Interviewer: What chemical problem does this site on Psb28, a photosystem II reaction center protein from Synechococcus, pose for an antibody Fv?

Designer: Its strands mix charged side chains with exposed backbone, and beside them lies a partly hydrophobic helix. A binder must cover the greasy surface while satisfying the polar groups it buries. However plausible they seem, the structures and binding effects here are all computed, not measured.

Interviewer: The target sequence is: MASIEFSPGIQEVPTQVRVLKSKTGNRGSAIFRFEDLKSDTQNILGMRMIDEEGELTTRNIRAKFLNGEFKALEVTYDMETEAEWDRFLRFMERFSAANQMGMA

The starting antibody is: VH: QVQLVQSGAEVKKPGASVKVSCKAFGYTFTDYYIHWVRQAPGQGLEWVGWINTDDGGTNYAQKFQGRVTMTRDTSISTAYMELSRLRSDDTAVYYCARQPLNRNYIDIWGQGTMVTVSS VL: DIQMTQSPSSVSASVGDRVTIACRASESVLNFLNWYQQRPGKAPQLLIYAVSNLHSGVPSRFSGSGSGTDFTLTINSLQPEDFATYYCQQSFIEPWTFGGGTKLEIK

Computed backbone of the complex, before any changes:
């Protein structure tokens, strides 16, 4: 079962994913937006994308606020090789099948 | 009340540039991306690119890279698309359309701006 | 870029008919598949997002299904206002790309 977690055992589903791939190279980025988190936002150190092949991780996390109120986490996962890209796509296929990702 | 209102039709010669405006009403302009999508006469929809109205970041389709510039003025809730070095095959209706920052779809479209490029 | 292929390119149908429109992506787009309706002389309007979710105000006679690379828009009991061109669009990997459209005509 594919999952995304900030805190161990607490599954999160992004409200949006924006995926960009370089025109001329193997580089790419995925930017996830999370609203209404189940995880405690204090001391979030990273995001893990977990499936049957293992984990993909990133620490590139930015909190977004509106009028002093927390609105979202934006998380960036960068990829520099075709292998990283292919691994990310396999994760996304598994995660989307389990979590109705295009909606949430 | 939510709407996007675009500037009027333009007639241009090959080699010229055109700048189309898209003014937002009835919502918080900086909570949405603005996409530009064009439609040649009798043809389908073609994505040109988007601008993040909050930070000004852009992404353009490769076909338009180097010829298109998307900007915005948050003080008047207006997005702009400028297309340079016009060719006859750039003749199309150009739409602006908004995407919520937290969704992967476009929900509101402007009325379109006809740009005609003829020699 | 992900190519989106719609079929048929046009269809003639009568009021009350059931119509299906197919959309195929050249690569998986997961559930990031939207449908737009464009009436003659008008801008497109969002119809369905994320495969099967009806946008606000869209009648229940519209439905969407599919996943990955193969998607379908279905219109049950066709009404006069449904004669339009329908576009699928993937929103997974930029550039976002549209299908070529399916023109739905009376008779």
């Amino acid at each position: 079962m594919a999952s995304i977690e900030f805190s161990p055992g607490i599954q999160e589903v992004p409200t949006q994913v924006r995926v960009l791939k370089s025109k001329t190279g193997n580089r790419g980025s995925a930017i996830f937006r999370f609203e209404d988190l189940k995880s405690d936002t204090q001391n979030i150190l990273g995001m893990r994308m977990i499936d049957e092949e293992g984990e993909l991780t990133t620490r590139n996390i930015r909190a977004k606020f509106l009028n002093g109120e927390f609105k979202a986490l934006e998380v960036t996962y960068d990829m520099e090789t075709e292998a990283e890209w292919d691994r990310f796509l396999r994760f996304m296929e598994r995660f989307s099948a389990a979590n109705q990702m295009g909606m949430a | 009340q939510v709407q996007l209102v675009q500037s009027g039709a333009e007639v241009k010669k090959p080699g010229a540039s055109v700048k189309v405006s898209c003014k937002a009403f009835g919502y918080t302009f900086t909570d949405y991306y603005i996409h530009w999508v064009r439609q040649a006469p009798g043809q389908g929809l073609e994505w040109v690119g988007w601008i993040n109205t909050d930070d000004g970041g852009t992404n353009y389709a490769q076909k338009f890279q180097g010829r298109v510039t998307m900007t915005r003025d948050t003080s008047i809730s207006t997005a702009y698309m400028e297309l340079s070095r016009l060719r006859s095959d750039d003749t199309a209706v150009y739409y602006c359309a908004r995407q919520p920052l937290n969704r992967n779809y476009i929900d509101i479209w402007g009325q379109g701006t006809m740009v005609t490029v003829s020699s | 870029d992900i190519q989106m292929t719609q079929s048929p390119s046009s269809v003639s149908a009568s009021v009350g008919d059931r119509v299906t429109i197919a959309c195929r992506a050249s690569e998986s787009v997961l559930n990031f598949l939207n449908w737009y309706q464009q009436r003659p002389g008008k801008a497109p309007q969002l119809l369905i997002y994320a495969v099967s979710n009806l946008h606000s105000g869209v009648p229940s006679r519209f439905s969407g299904s599919g996943s990955g690379t193969d998607f379908t828009l279905t219109i049950n009991s066709l009404q006069p206002e449904d004669f339009a061109t329908y576009y699928c669009q993937q929103s997974f990997i930029e550039p976002w790309t549209f299908g070529g459209g399916t023109k739905l005509e009376i008779k």

Numbering is sequential along each chain. HC and LC mark heavy and light chain residues, and unmarked residues are the target's. What does HC L101W do?

Designer: It is predicted to boost binding, so it becomes the template for further mutations. The leucine in CDR-H3 offers a backbone hydrogen bond to Q16. Tryptophan keeps that, adds another to R33, and spreads against R33, E35, K64, K71 and A72. Its broad ring probably suits the hydrocarbon stems of the charged residues.

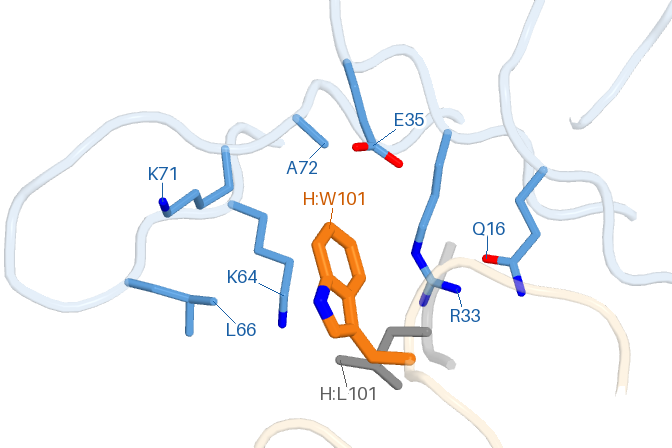
HC L101W near Q16, R33 and K71, with the old side chain gray, the new orange and target residues blue. In every panel, a dashed line is a polar contact in that particular model; some don't hold up in repeat predictions, and the text doesn't count them.

Interviewer: What about HC D54T + HC R103E + LC F92L?

Designer: A large predicted loss, with no reliable bound structure. In the template, HC R103 pairs with E35 and LC F92 rests against V19 and L89. Reversing the charge beside E35 may hurt, but the mutations cannot be separated.

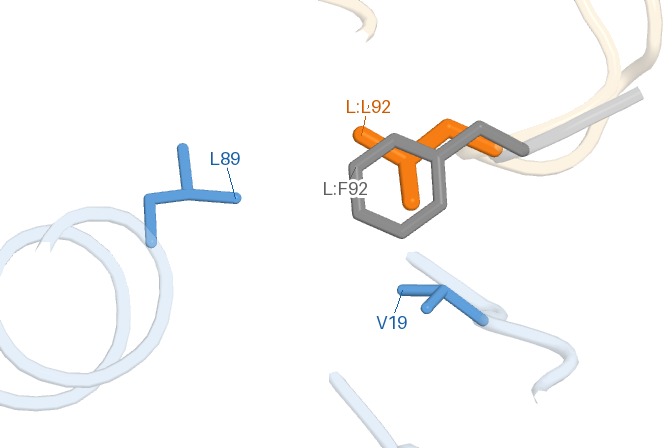
LC F92L beside V19 and L89.

Interviewer: And HC D54E + LC F92Y?

Designer: This is a predicted gain, and both carry forward. The CDR-L3 tyrosine still covers V19 and L89 and reaches M92, though the backbone bond to V19 goes. HC 54 only grazes the target before and after. Aromatic contact with the helix may help, but neither mutation is isolated.

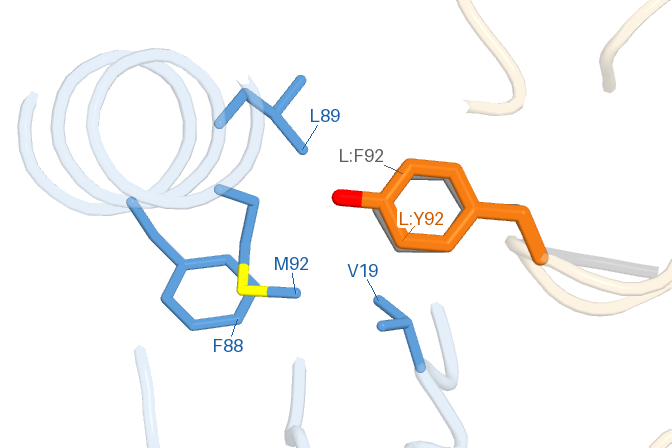
LC F92Y beside V19, L89 and M92.

Interviewer: How does HC N104S + LC N31E fare?

Designer: It is predicted to diminish binding sharply. HC N104 hydrogen bonds to Q16 and the V17 backbone, which the shorter serine scarcely reaches. LC 31 is peripheral either way, making serine the likelier cause.

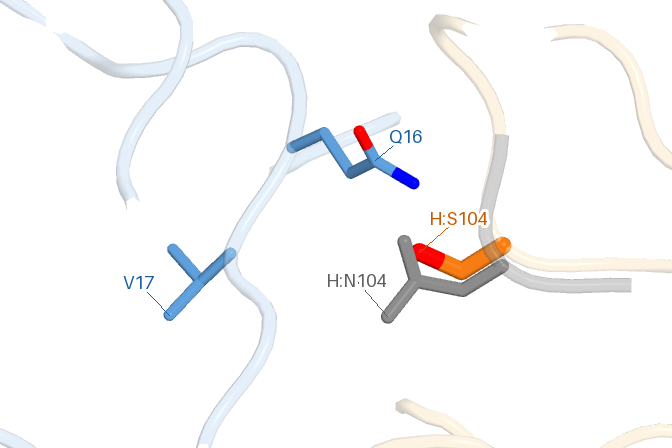
HC N104S beside Q16 and V17.

Interviewer: What of HC N59V + LC F32T + LC Y92K?

Designer: The predicted loss is large, and the complex cannot be modelled confidently. HC N59 merely brushes L20, but LC F32 covers V17 and M101, and LC Y92 covers V19, L89 and M92. Replacing those rings with polar side chains plausibly leaves this hydrophobic patch poorly matched.

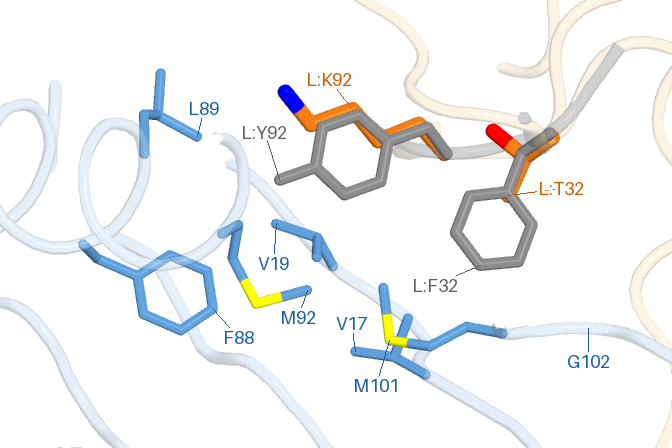
LC Y92K + LC F32T overlaid on the template's pose, near V17, V19, M92 and M101.

Interviewer: And HC N102D?

Designer: That is predicted to diminish binding greatly. Asparagine lies against E35 and hydrogen bonds to it. Aspartate has nearly the same shape but replaces the donor with a negative charge, which probably repels E35.

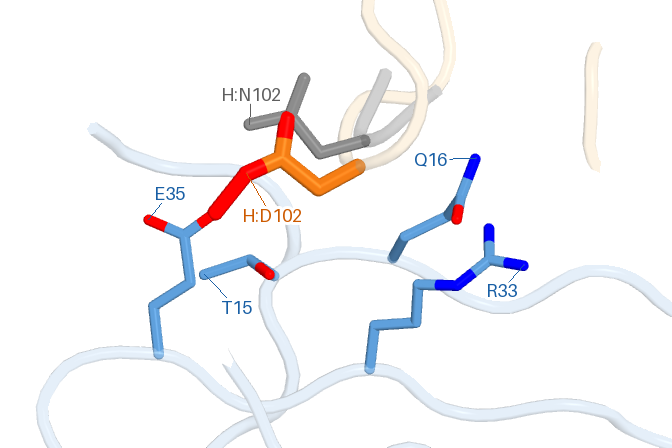
HC N102D near Q16, R33 and E35.

Interviewer: What happens with LC S28Y + LC L30R?

Designer: A steep predicted loss, without a trustworthy placement. In the template's CDR-L1, LC S28 hydrogen bonds to E93 while LC L30 nestles against M92, E93 and S96. Larger side chains may not fit so close to the helix.

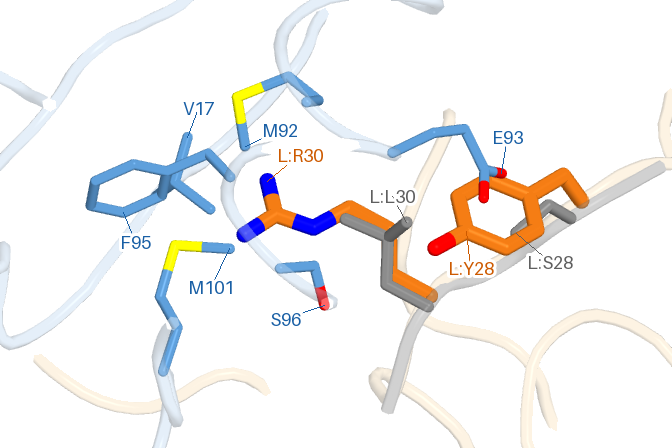
LC S28Y + LC L30R overlaid on the template's pose, near M92, E93 and S96.

Interviewer: How about LC F32A + LC E94N?

Designer: Predicted binding diminishes markedly. Alanine touches M103 but gives up the ring's contact with V17 and M101. Asparagine preserves the backbone bond to V19 but loses the salt bridge to R18. Either could be costly.

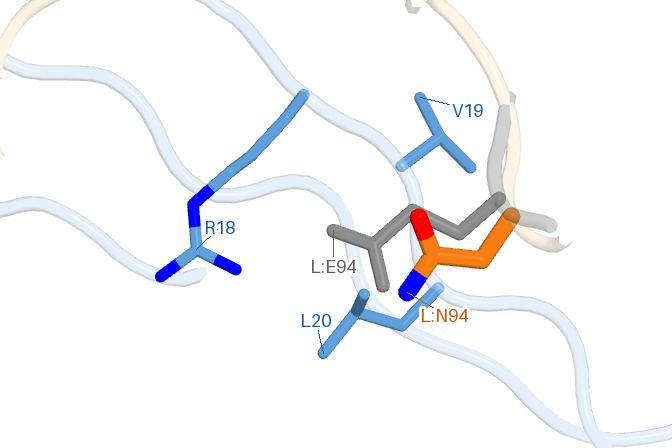
LC E94N beside R18, V19 and L20.

Interviewer: And HC T53L + HC W101L + LC E94D?

Designer: This variant is predicted to boost binding and becomes the template. Restoring leucine shrinks HC 101's contacts to R33, while salt bridges appear from HC D31 to K71 and from HC E54 to R33, although HC E54 also nears the like-charged E74. LC D94 keeps glutamate's contacts, and HC 53 makes no lasting contact either way. Removing the ring may let the acids reach their partners, but no mutation earns the credit alone.

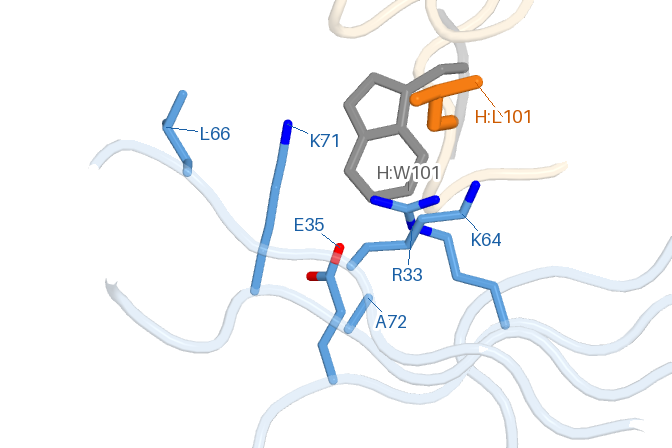
HC W101L near R33, E35, K64 and K71.

Interviewer: What does HC Y33Q + HC L101D + LC I93V give?

Designer: A large predicted loss. Glutamine surrenders tyrosine's hydrogen bond and packing with R18, and valine keeps V19 but no longer reaches W85. Aspartate forms salt bridges with R33 and K71, yet sits near E35. The new ion pairs apparently cannot offset the rest.

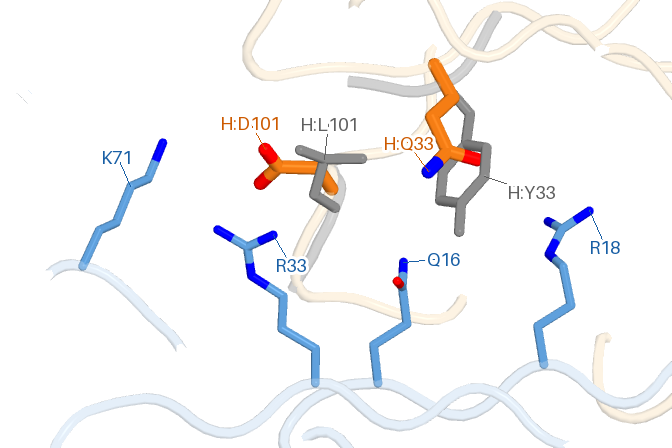
HC Y33Q + HC L101D near Q16, R18, R33 and K71.

Interviewer: And HC W50E?

Designer: It is predicted to diminish binding severely. Tryptophan lies against R18, whereas glutamate forms a salt bridge with it, and HC Y33 and HC Q99 lose their hold on that arginine. R18 seems better served by an aromatic wall here than by another acid.

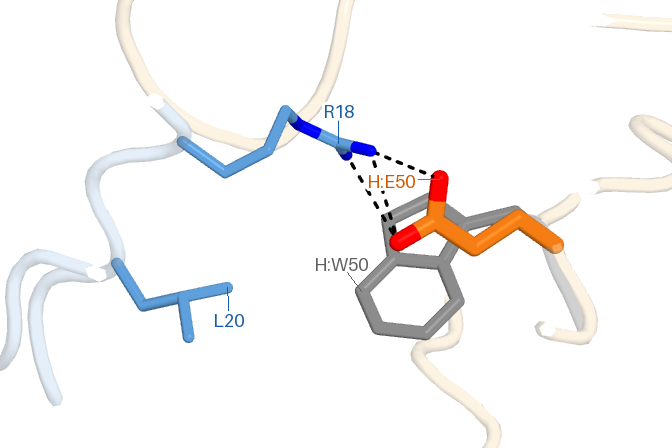
HC W50E beside R18 and L20.

Interviewer: What about HC N104R?

Designer: The predicted loss is large, and no dependable arrangement emerges. Asparagine bonds to the V17 backbone, in a space that may not accommodate a long, charged side chain.

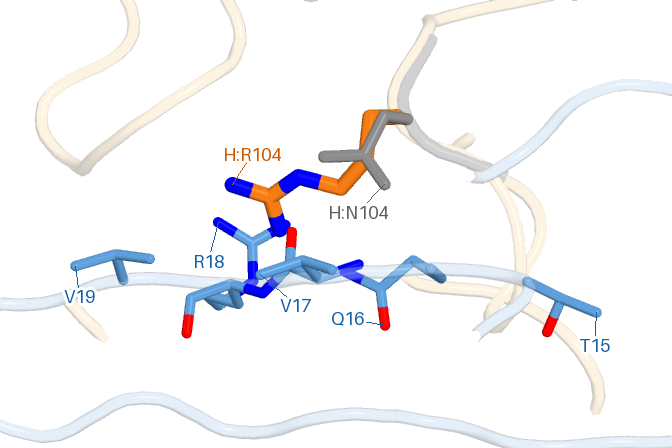
HC N104R overlaid on the template's pose, near Q16, V17 and R18.

Interviewer: How does HC D31K + HC L101I + HC N104S do?

Designer: Predicted binding diminishes steeply. Lysine forfeits the salt bridge to K71, isoleucine trades R33 contact for a backbone bond to Q16, and serine loses the V17 bond. Serine is again a suspect, though again not isolated.

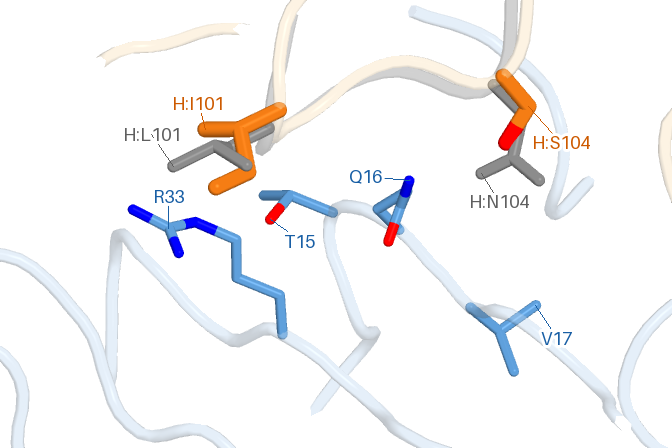
HC L101I + HC N104S near Q16, V17 and R33.

Interviewer: And HC N102P + HC N104F?

Designer: A major predicted loss, with the bound position left uncertain. Neither new side chain can supply the hydrogen bonds that the asparagines make to E35 and V17, and proline may also distort the loop.

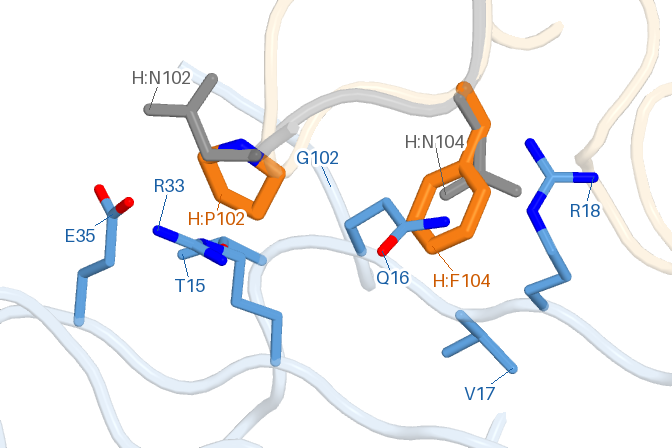
HC N102P + HC N104F overlaid on the template's pose, near Q16, V17 and E35.

Interviewer: What does HC N104Y do?

Designer: It is predicted to diminish binding greatly. Tyrosine retains a bond to the V17 backbone and adds one to Q16, but HC N102 loses E35 and LC S28 loses E93. So bonding to V17 is not enough, and the ring's bulk probably displaces other parts of the interface.

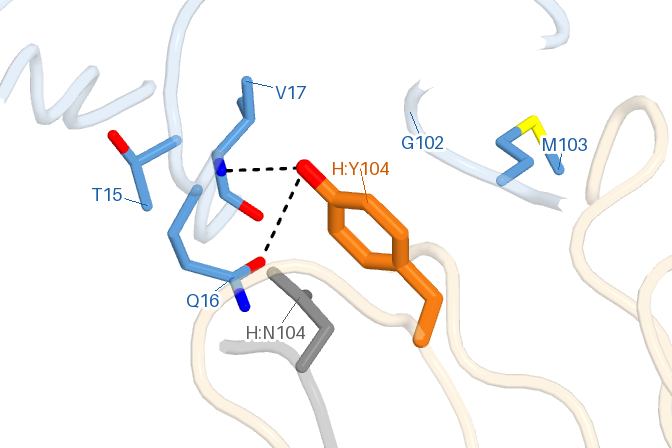
HC N104Y near Q16, V17 and M103.

Interviewer: What of HC D31Y + HC E54S + HC N59I?

Designer: That brings a large predicted loss. Tyrosine meets L66 and isoleucine meets L20, but the salt bridges to K71 and R33 vanish. Added hydrophobic contact seems a poor exchange for those charge pairs.

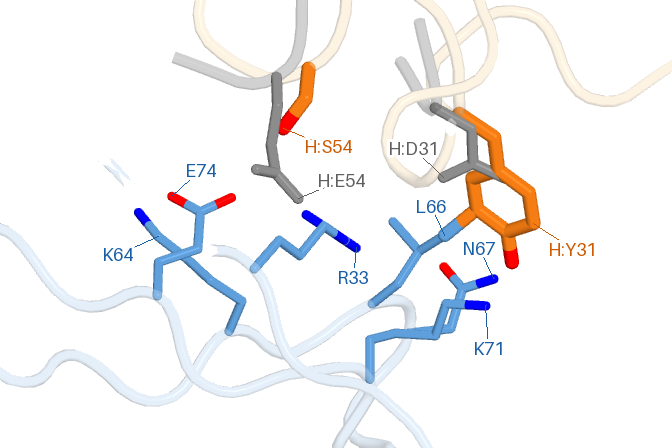
HC D31Y + HC E54S near R33, L66 and K71.

Interviewer: And HC N104L?

Designer: Predicted binding diminishes sharply. Leucine leans on Q16, but its side chain cannot hydrogen bond to V17. Since it is close to asparagine in size, polarity appears to matter as well as fit.

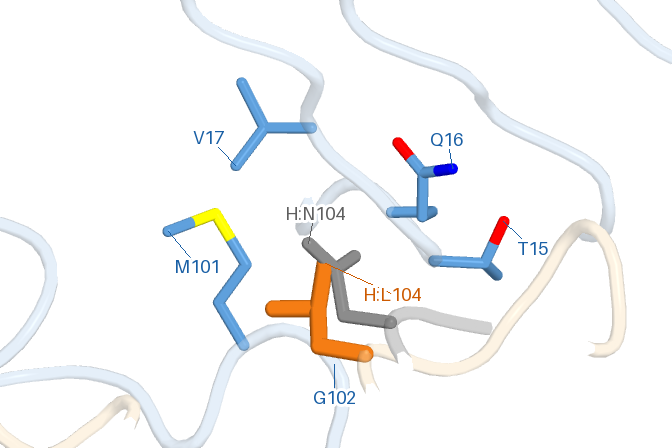
HC N104L near T15, Q16 and V17.

Interviewer: How about LC S91F?

Designer: A large predicted loss. Serine only skims V17, and phenylalanine finds no stable contact. Elsewhere LC N53 loses M103 while HC D55 pairs with K64. These contacts do not explain so large an effect.

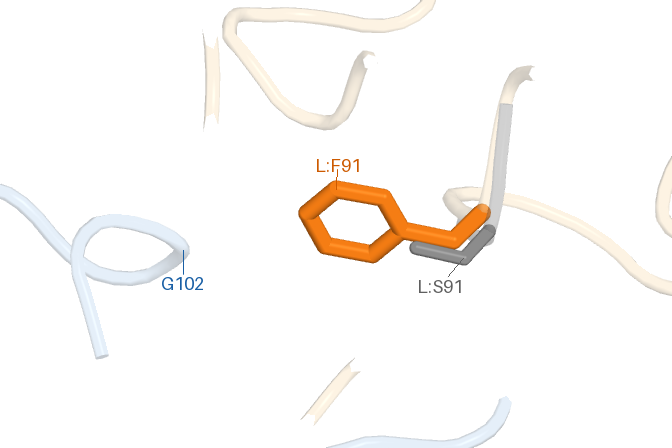
LC S91F shown with the target's G102.

Interviewer: Which design comes out best overall?

Designer: The template carrying HC T53L + HC D54E + LC F92Y + LC E94D, with HC 101 back at leucine. It shows a large predicted gain over the start, and its interface is modelled confidently.

Its sequence is: VH: QVQLVQSGAEVKKPGASVKVSCKAFGYTFTDYYIHWVRQAPGQGLEWVGWINLEDGGTNYAQKFQGRVTMTRDTSISTAYMELSRLRSDDTAVYYCARQPLNRNYIDIWGQGTMVTVSS VL: DIQMTQSPSSVSASVGDRVTIACRASESVLNFLNWYQQRPGKAPQLLIYAVSNLHSGVPSRFSGSGSGTDFTLTINSLQPEDFATYYCQQSYIDPWTFGGGTKLEIK

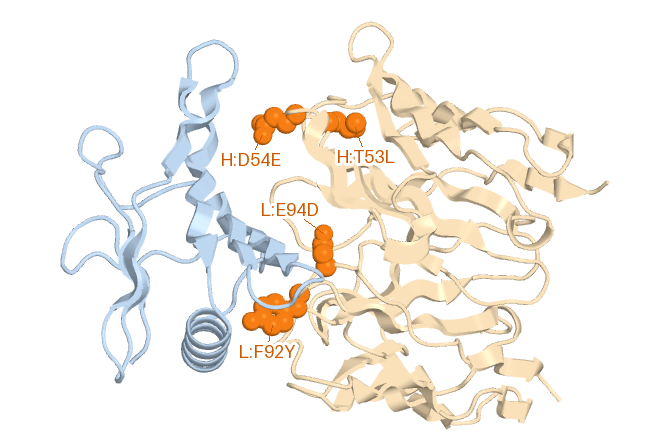
The final complex, with the target pale blue, the binder pale orange and side chains that differ from the start as orange spheres.

Interviewer: So what does this target want from a binder?

Designer: Along the strands and adjoining loop, the predictions favor compact, neutral amides: HC N104 for the V17 backbone and HC N102 for E35. Around R18 they favor the aromatic HC Y33 and HC W50, with an acid at LC 94. Acids at HC 31 and HC 54 suit K71 and R33, while LC L30, LC F32, LC Y92 and LC I93 cover the hydrophobic strand and helix surface, although support for these acids and light chain residues comes from combined mutations. HC 101 accepts leucine or tryptophan, depending on its neighbors.

The predictions argue against bulky or nonpolar side chains at HC 104, negative charge beside E35, a large ring at LC 91, and trading the aromatic contact at HC 50 for a salt bridge.